# Substitutions in a minibinder directed at the N-terminal domain of RimO

The starting design was a helical minibinder of 69 residues, modelled against the MTTase N-terminal domain of the ribosomal protein uS12 methylthiotransferase RimO from Lachnoclostridium phytofermentans.

Target sequence: MKIFFISLGCDKNLVDSEVMLGLIRDRGFELTNDESEADIIVVNTCCFIHDAKEESINTILEMAEYKKSGSLKGLIVTGCLAQRYKEDILAEIPEVDALLGTTSYDAITEVIDKVLG

Starting binder sequence: GEREIRELLKKIAAAAEKGDLNYEKYSKELKRLGFLQKYSDEQFSIYLRALIRYYYARKEIEEAEKLNQ

The two are predicted to dock like this:
Amino acid sequence: MKIFFISLGCDKNLVDSEVMLGLIRDRGFELTNDESEADIIVVNTCCFIHDAKEESINTILEMAEYKKSGSLKGLIVTGCLAQRYKEDILAEIPEVDALLGTTSYDAITEVIDKVLG
Amino acid sequence: GEREIRELLKKIAAAAEKGDLNYEKYSKELKRLGFLQKYSDEQFSIYLRALIRYYYARKEIEEAEKLNQ
């Protein structure tokens, strides 16, 4: 089971990403730096920097292409964009399987397990 | 101003539905007016939905153009 993790934006987001990466690794998942071989992609979004929100959405859309090709089992969106615009993301990007807000990072492995079934 | 941003959001939403390249012009003008630095959640939701719909509309148009080549 291979996870591709994308950390967007700022230093705060990097710290949160390191927490989630630690939990993922402790759960026994393998990390990959090749999104084409990933079973799960996690996109940790940023909305603290100008243009970061648009970049976050474009990244989600690019990763969603792997769901269309059939290689990807799950797409998870985390971070402040996920927190603030959950309903819009779920309604407009059906490839997104789950969202985690900024207060729920400790649930990342539970969410991955649920998406995998 | 705010009235200009409101009118551009209407135009960008309409252009996005069709994959109309005028979307690019309207998006650029929104950014010039400082939209990304100061907006309500409602305004950004409108922009966000338009951005996503434009993405899918453009992909569909581009795929159709490839098949006709």

All structures and binding outcomes described here came from computation, not measurement.

The binder's third helix lay across a largely helical face of the target. Its Phe44, Leu48, Leu51, Ile52, Tyr55 and Tyr56 covered a patch that included target Ile57, Leu61, Tyr85 and Ile93. Around this patch, binder Lys31 and Tyr47 engaged target Glu54, while binder Arg49, Arg53 and Lys59 formed salt bridges with target Asp88, Glu92 and Glu65, respectively. The loop preceding the helix reached target His50 and Lys53.

Each round was compared with the template, meaning the best design up to that point. Substitutions always refer to the binder.

## Round 1: Y55F

Y55F, in the third helix, reduced predicted binding. Binder Tyr55 had rested on target Leu61 and hydrogen-bonded to target Glu65. Phenylalanine lay against both but lacked the hydroxyl needed for the bond, which probably explained the loss. The starting design remained the template.

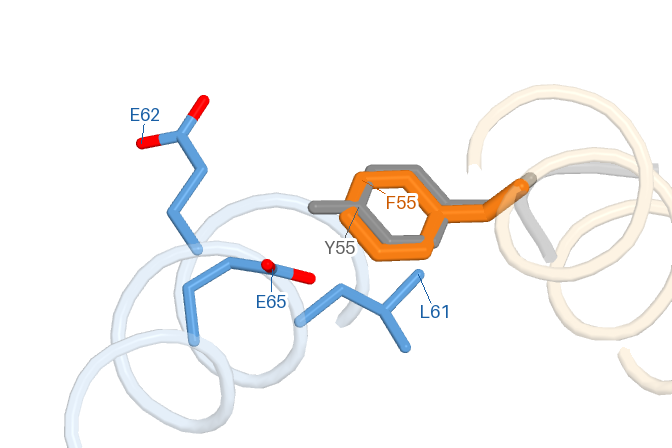
Y55F near target Leu61, Glu62 and Glu65, with the old side chain in gray, the new one in orange and target residues in blue. Dashes in these pictures mark polar contacts in a single prediction; the discussion ignores those that don't recur across predictions.

## Round 2: R49L

Computed binding went down with R49L, also in the third helix. Leucine touched target Asp88 and Glu92 but could not reproduce the arginine's salt bridge to Asp88. Hydrogen bonds from binder Asp41 to target Tyr85 and binder Ser45 to target Asp88 also disappeared, although binder Tyr55 gained one to the backbone of target Leu61. This acidic edge appeared to prefer a positive charge, and Arg49 was retained.

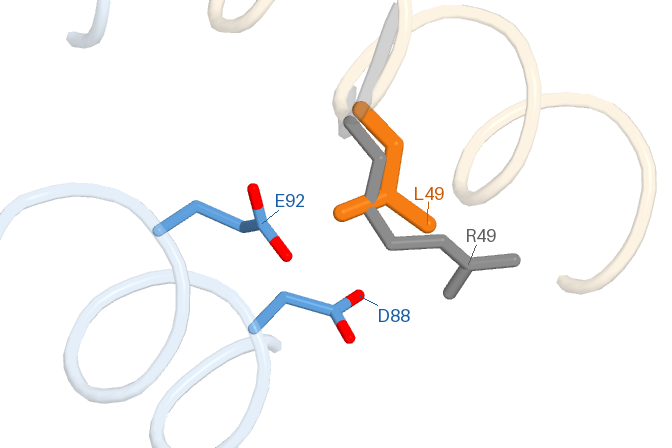
R49L beside target Asp88 and Glu92.

## Round 3: L48Y

L48Y was strongly disfavored by the calculation. Binder Leu48 had sat midway along the third helix against target Ile57, Tyr85 and Asp88, whereas the variant could not be placed reliably on the target. A large, rigid ring may have been too much for this space. The template was unchanged.

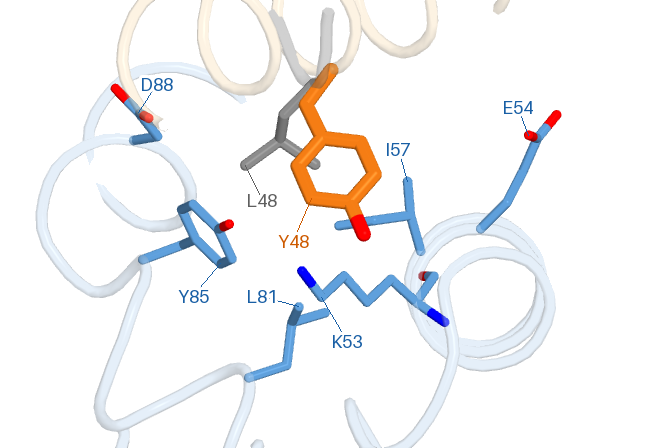
L48Y among target Lys53, Glu54, Ile57, Leu81, Tyr85 and Asp88.

## Round 4: F35Y and L48M

Together, F35Y and L48M improved predicted binding. In the loop, binder Phe35 had made no lasting contact, while Tyr35 hydrogen-bonded to target Asp51. Met48, flexible and nonpolar, kept the leucine's contacts with target Ile57, Tyr85 and Asp88. Nearby, binder Phe44 gained contact with target Ile57, and binder Tyr39 left target Lys53. Neither substitution was tested alone, so the credit could not be divided. Both entered the template.

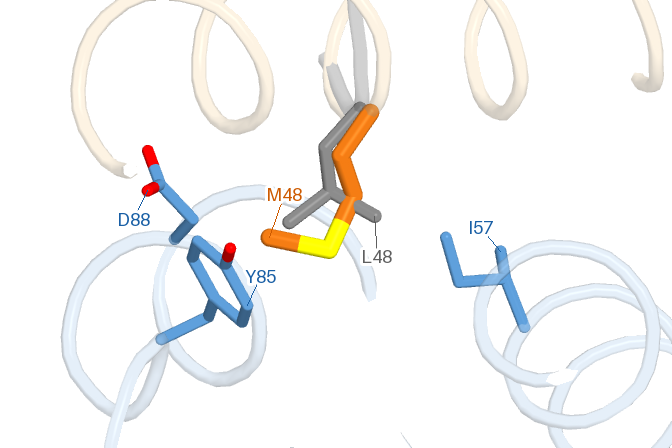
L48M against target Ile57, Tyr85 and Asp88.

## Round 5: E24L

Predicted binding was essentially unchanged by E24L. Neither glutamate nor leucine at this position in the second helix made steady contact with the target, consistent with the lack of effect. The substitution was not carried forward.

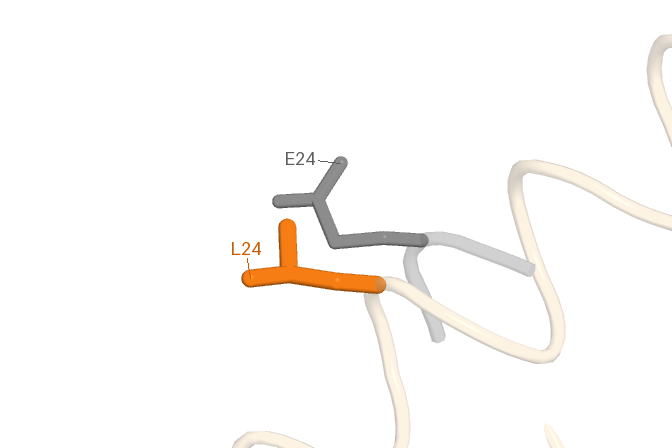
E24L, with no target residue close enough to be drawn.

## Round 6: Y35W and M48H

The combination of Y35W and M48H sent computed binding sharply down. The template's Tyr35 had bonded to target Asp51, and its Met48 had lain against target Ile57, Tyr85 and Asp88, but the variant yielded no dependable arrangement. A polar ring at position 48 may have fitted poorly, echoing round 3, although the tryptophan could also have been responsible. Both were discarded.

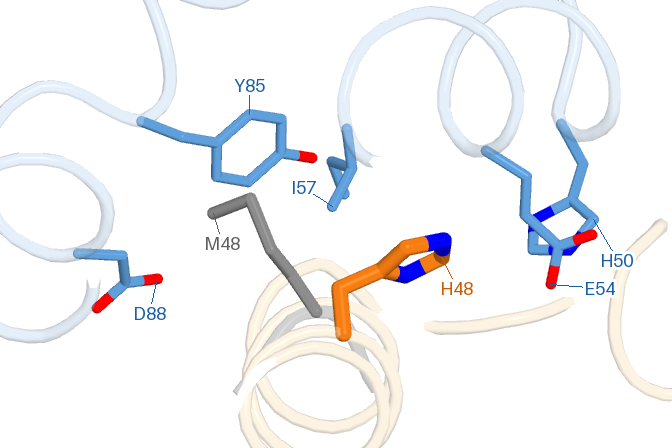
M48H near target His50, Glu54, Ile57, Tyr85 and Asp88.

## Round 7: Y47H

Y47H was predicted to diminish binding greatly. From the third helix, binder Tyr47 had leaned on target His50 and Glu54 and hydrogen-bonded to the latter. Histidine only grazed His50, apparently too short to reach the carboxylate. The bond from binder Tyr39 to target His50 and the contact of binder Phe44 with target Ile57 were also lost. Tyr47 stayed.

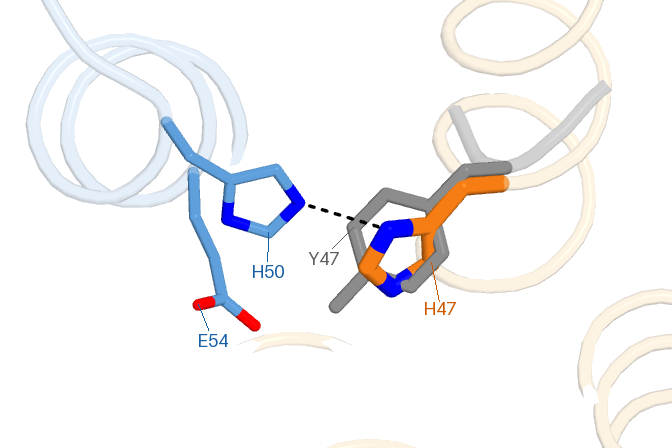
Y47H beside target His50 and Glu54.

## Round 8: Y47A

With Y47A, predicted binding was greatly reduced. Alanine removed both the ring that had met target His50 and Glu54 and the hydroxyl that had bonded to Glu54, and the modelled position of the binder became uncertain. This suggested that the tyrosine helped anchor the interface, and it was again retained.

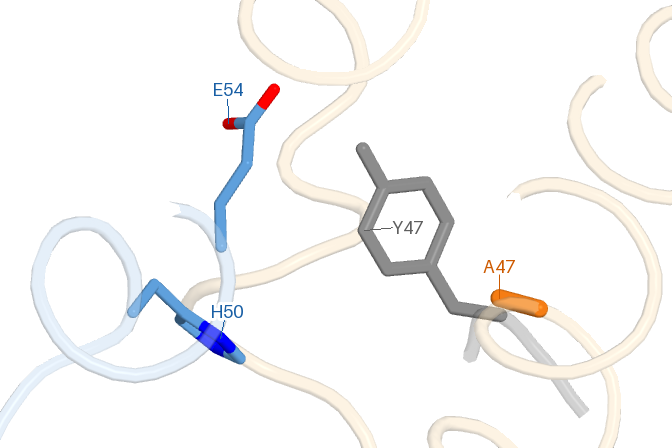
Y47A near target His50 and Glu54.

## Round 9: R53D and Y56R

The calculation strongly disfavored R53D with Y56R, both in the third helix. Binder Arg53 had paired with target Glu92, and binder Tyr56 had covered target Leu61. No trustworthy complex emerged for the variant. Aspartate might have repelled Glu92, and arginine might have made a poor cover for leucine, but these effects could not be separated. Neither was kept.

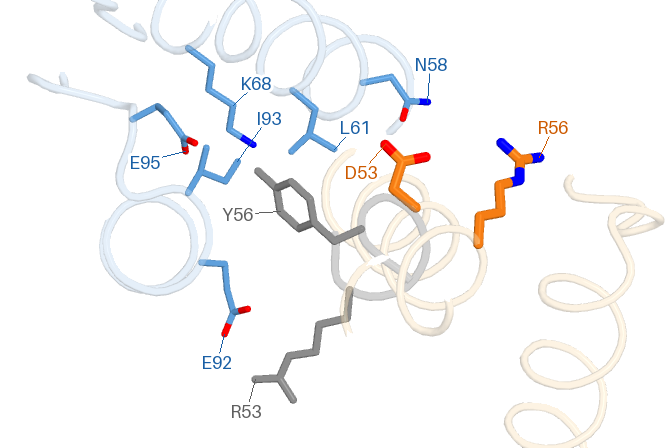
R53D and Y56R laid onto the template's pose, near target Leu61, Glu92, Ile93 and Glu95.

## Round 10: Y39L

Y39L, in the loop, raised computed binding. Binder Tyr39 had rested against target His50 and hydrogen-bonded to it, whereas Leu39 bonded to it through the backbone. Binder Leu36 now contacted His50 as well, and binder Gln37 bonded to the His50 backbone and to target Asp51. Binder Lys31 lost contact with target His50, as did binder Asp41 with target Tyr85. The smaller side chain may have let the loop settle more favorably. Y39L joined the template.

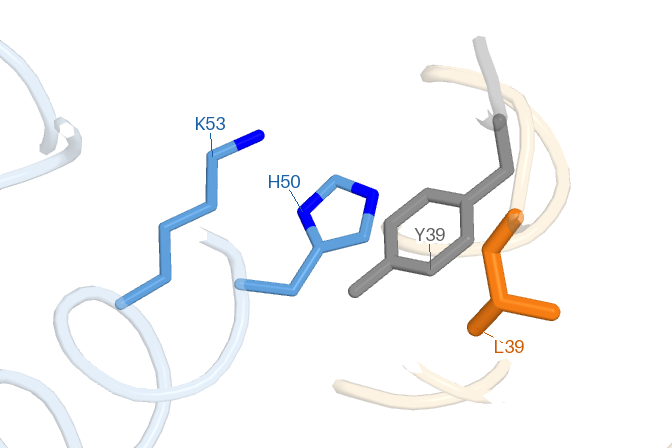
Y39L near target His50 and Lys53.

## Round 11: R49M and I52V

Predicted binding fell steeply when R49M and I52V were introduced together in the third helix. Met49 still touched target Glu92 but lost the arginine's salt bridge to target Asp88. Val52 kept target Leu61, Glu92 and Ile93 but, being shorter than isoleucine, no longer reached target Ile57. Either loss could have contributed, and the pair was dropped.

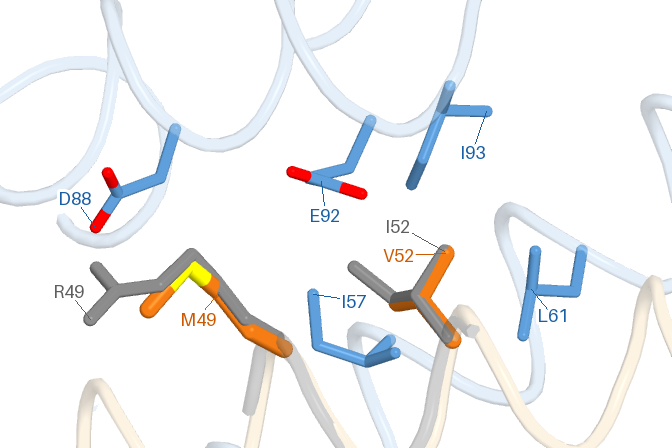
R49M and I52V facing target Ile57, Leu61, Asp88, Glu92 and Ile93.

## Round 12: L51K

L51K left predicted binding about the same. In the third helix, binder Leu51 had touched target Glu54. Lysine added a salt bridge to it, contact with target Ile57 and a hydrogen bond to target Asn58, while binder Ile52 lost target Leu61. The contacts did not clearly explain the absence of a gain, though the cost of desolvating a charge may have offset them. The template kept Leu51.

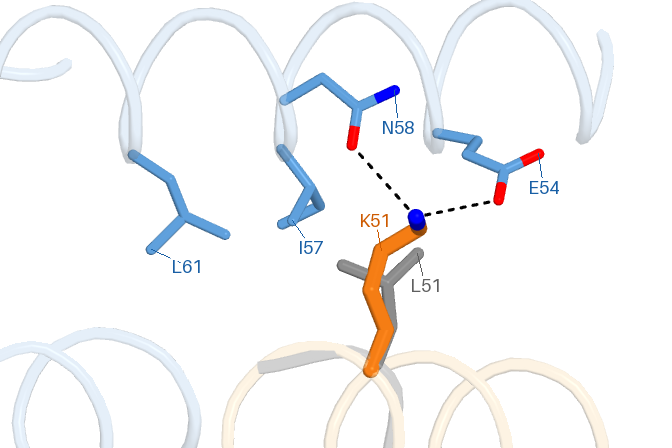
L51K beside target Glu54, Ile57, Asn58 and Leu61.

## Round 13: Y47W

Y47W lowered computed binding. Tryptophan still lay against target Glu54 but did not reproduce the tyrosine's hydrogen bond. The penalty was milder than histidine or alanine had incurred on the earlier template, suggesting that a large ring supplied part of what this position needed. It was not adopted.

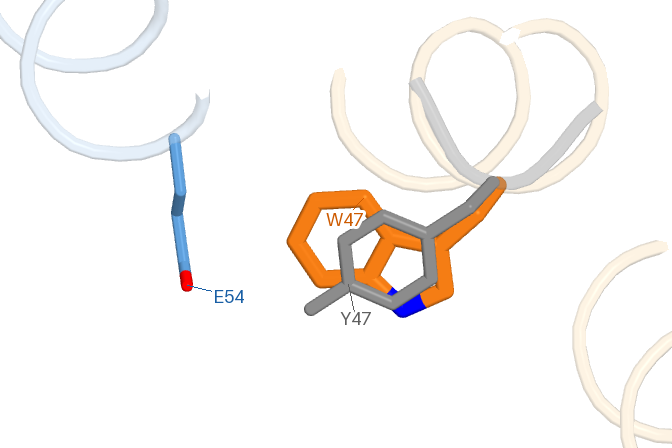
Y47W against target Glu54.

## Round 14: R53V

R53V was disfavored by the calculation. Binder Arg53 had lain along target Glu92 and formed a salt bridge with it, whereas the short, neutral valine scarcely reached it. Salt bridges from binder Asp41 to target Lys53 and Arg84 also vanished. Both length and charge probably mattered, and the arginine remained.

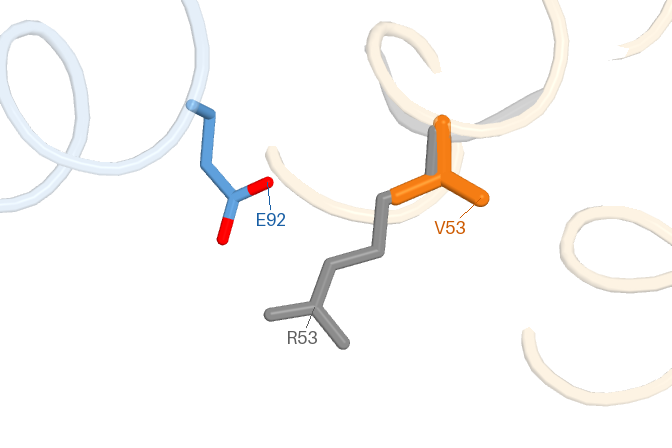
R53V near target Glu92.

## Round 15: Y47M

Computed binding dropped markedly with Y47M. Unlike tyrosine, which had touched and bonded to target Glu54, methionine held no stable contact with the target. Binder Gln37 also lost its bond to target Asp51. A flexible hydrophobic chain seemed unable to replace the phenolic ring, so the template stood.

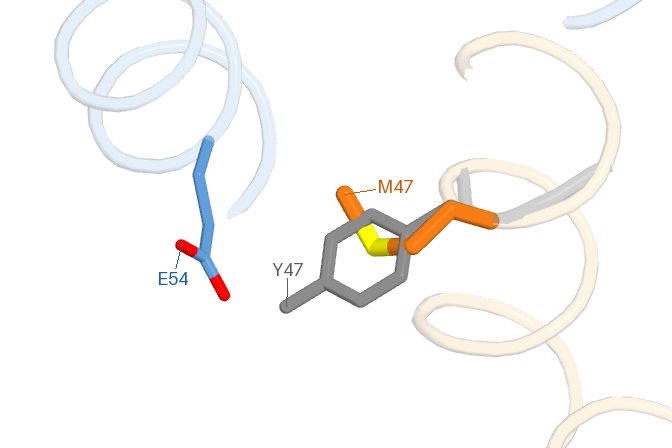
Y47M near target Glu54.

## Round 16: L36F

L36F, in the loop, was predicted to boost binding. Binder Leu36 had touched only target His50, whereas phenylalanine extended across target His50, Asp51 and Glu54. The broader coverage apparently outweighed the loss of the bond from binder Gln37 to the target His50 backbone. The substitution was carried forward.

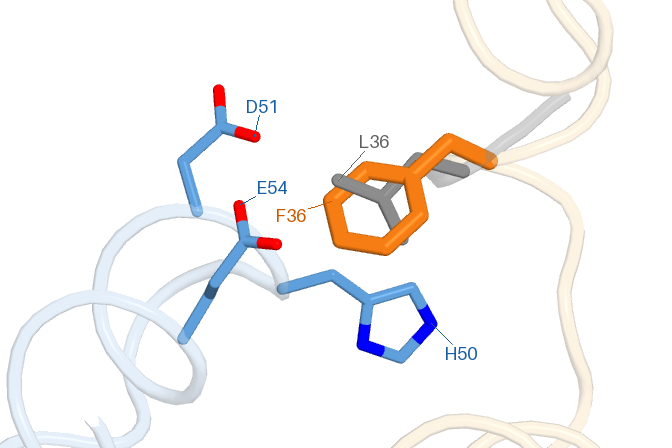
L36F against target His50, Asp51 and Glu54.

## The final design

The best design overall came from round 16 and carried F35Y, L36F, Y39L and L48M. Its predicted binding was greatly improved over the start, and its interface was modelled with confidence.

Final binder sequence: GEREIRELLKKIAAAAEKGDLNYEKYSKELKRLGYFQKLSDEQFSIYMRALIRYYYARKEIEEAEKLNQ

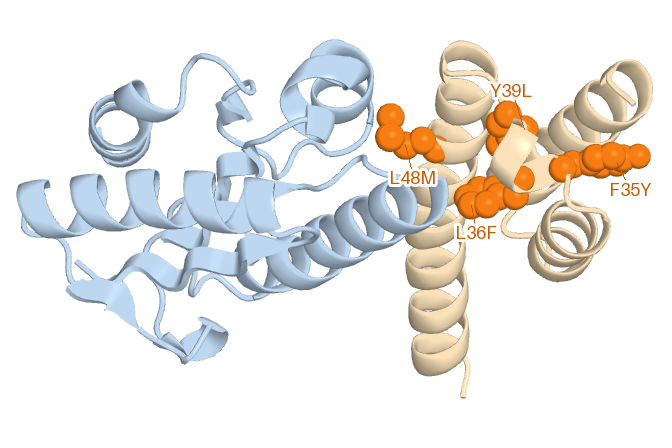
The whole final complex, with the target in pale blue, the binder in pale orange and side chains that differ from the start as orange spheres.

## What the predictions favored for this target

The predictions favored a helix with a hydrophobic center and a polar rim. Binder Phe44, Met48 and Ile52 covered target Ile57, Tyr85, Leu61 and Ile93. Leucine or methionine suited binder position 48, whereas variants with rings there fared badly, as did the pair that shortened Ile52.

At the rim, the calculation preferred side chains that complemented target carboxylates. Tyrosine at binder position 47, bonded to target Glu54, outperformed every replacement tried, and the hydroxyl of binder Tyr55 appeared useful against target Glu65. Arginines at binder positions 49 and 53 were favored opposite target Asp88 and Glu92, where hydrophobic replacements were best avoided. An added charge did not always help, as binder Lys51 showed.

In the loop facing target His50 and Asp51, the predictions favored phenylalanine at binder position 36 and leucine over tyrosine at 39. Binder Tyr35 was supported only in combination with Met48, and it was not among the final interface contacts.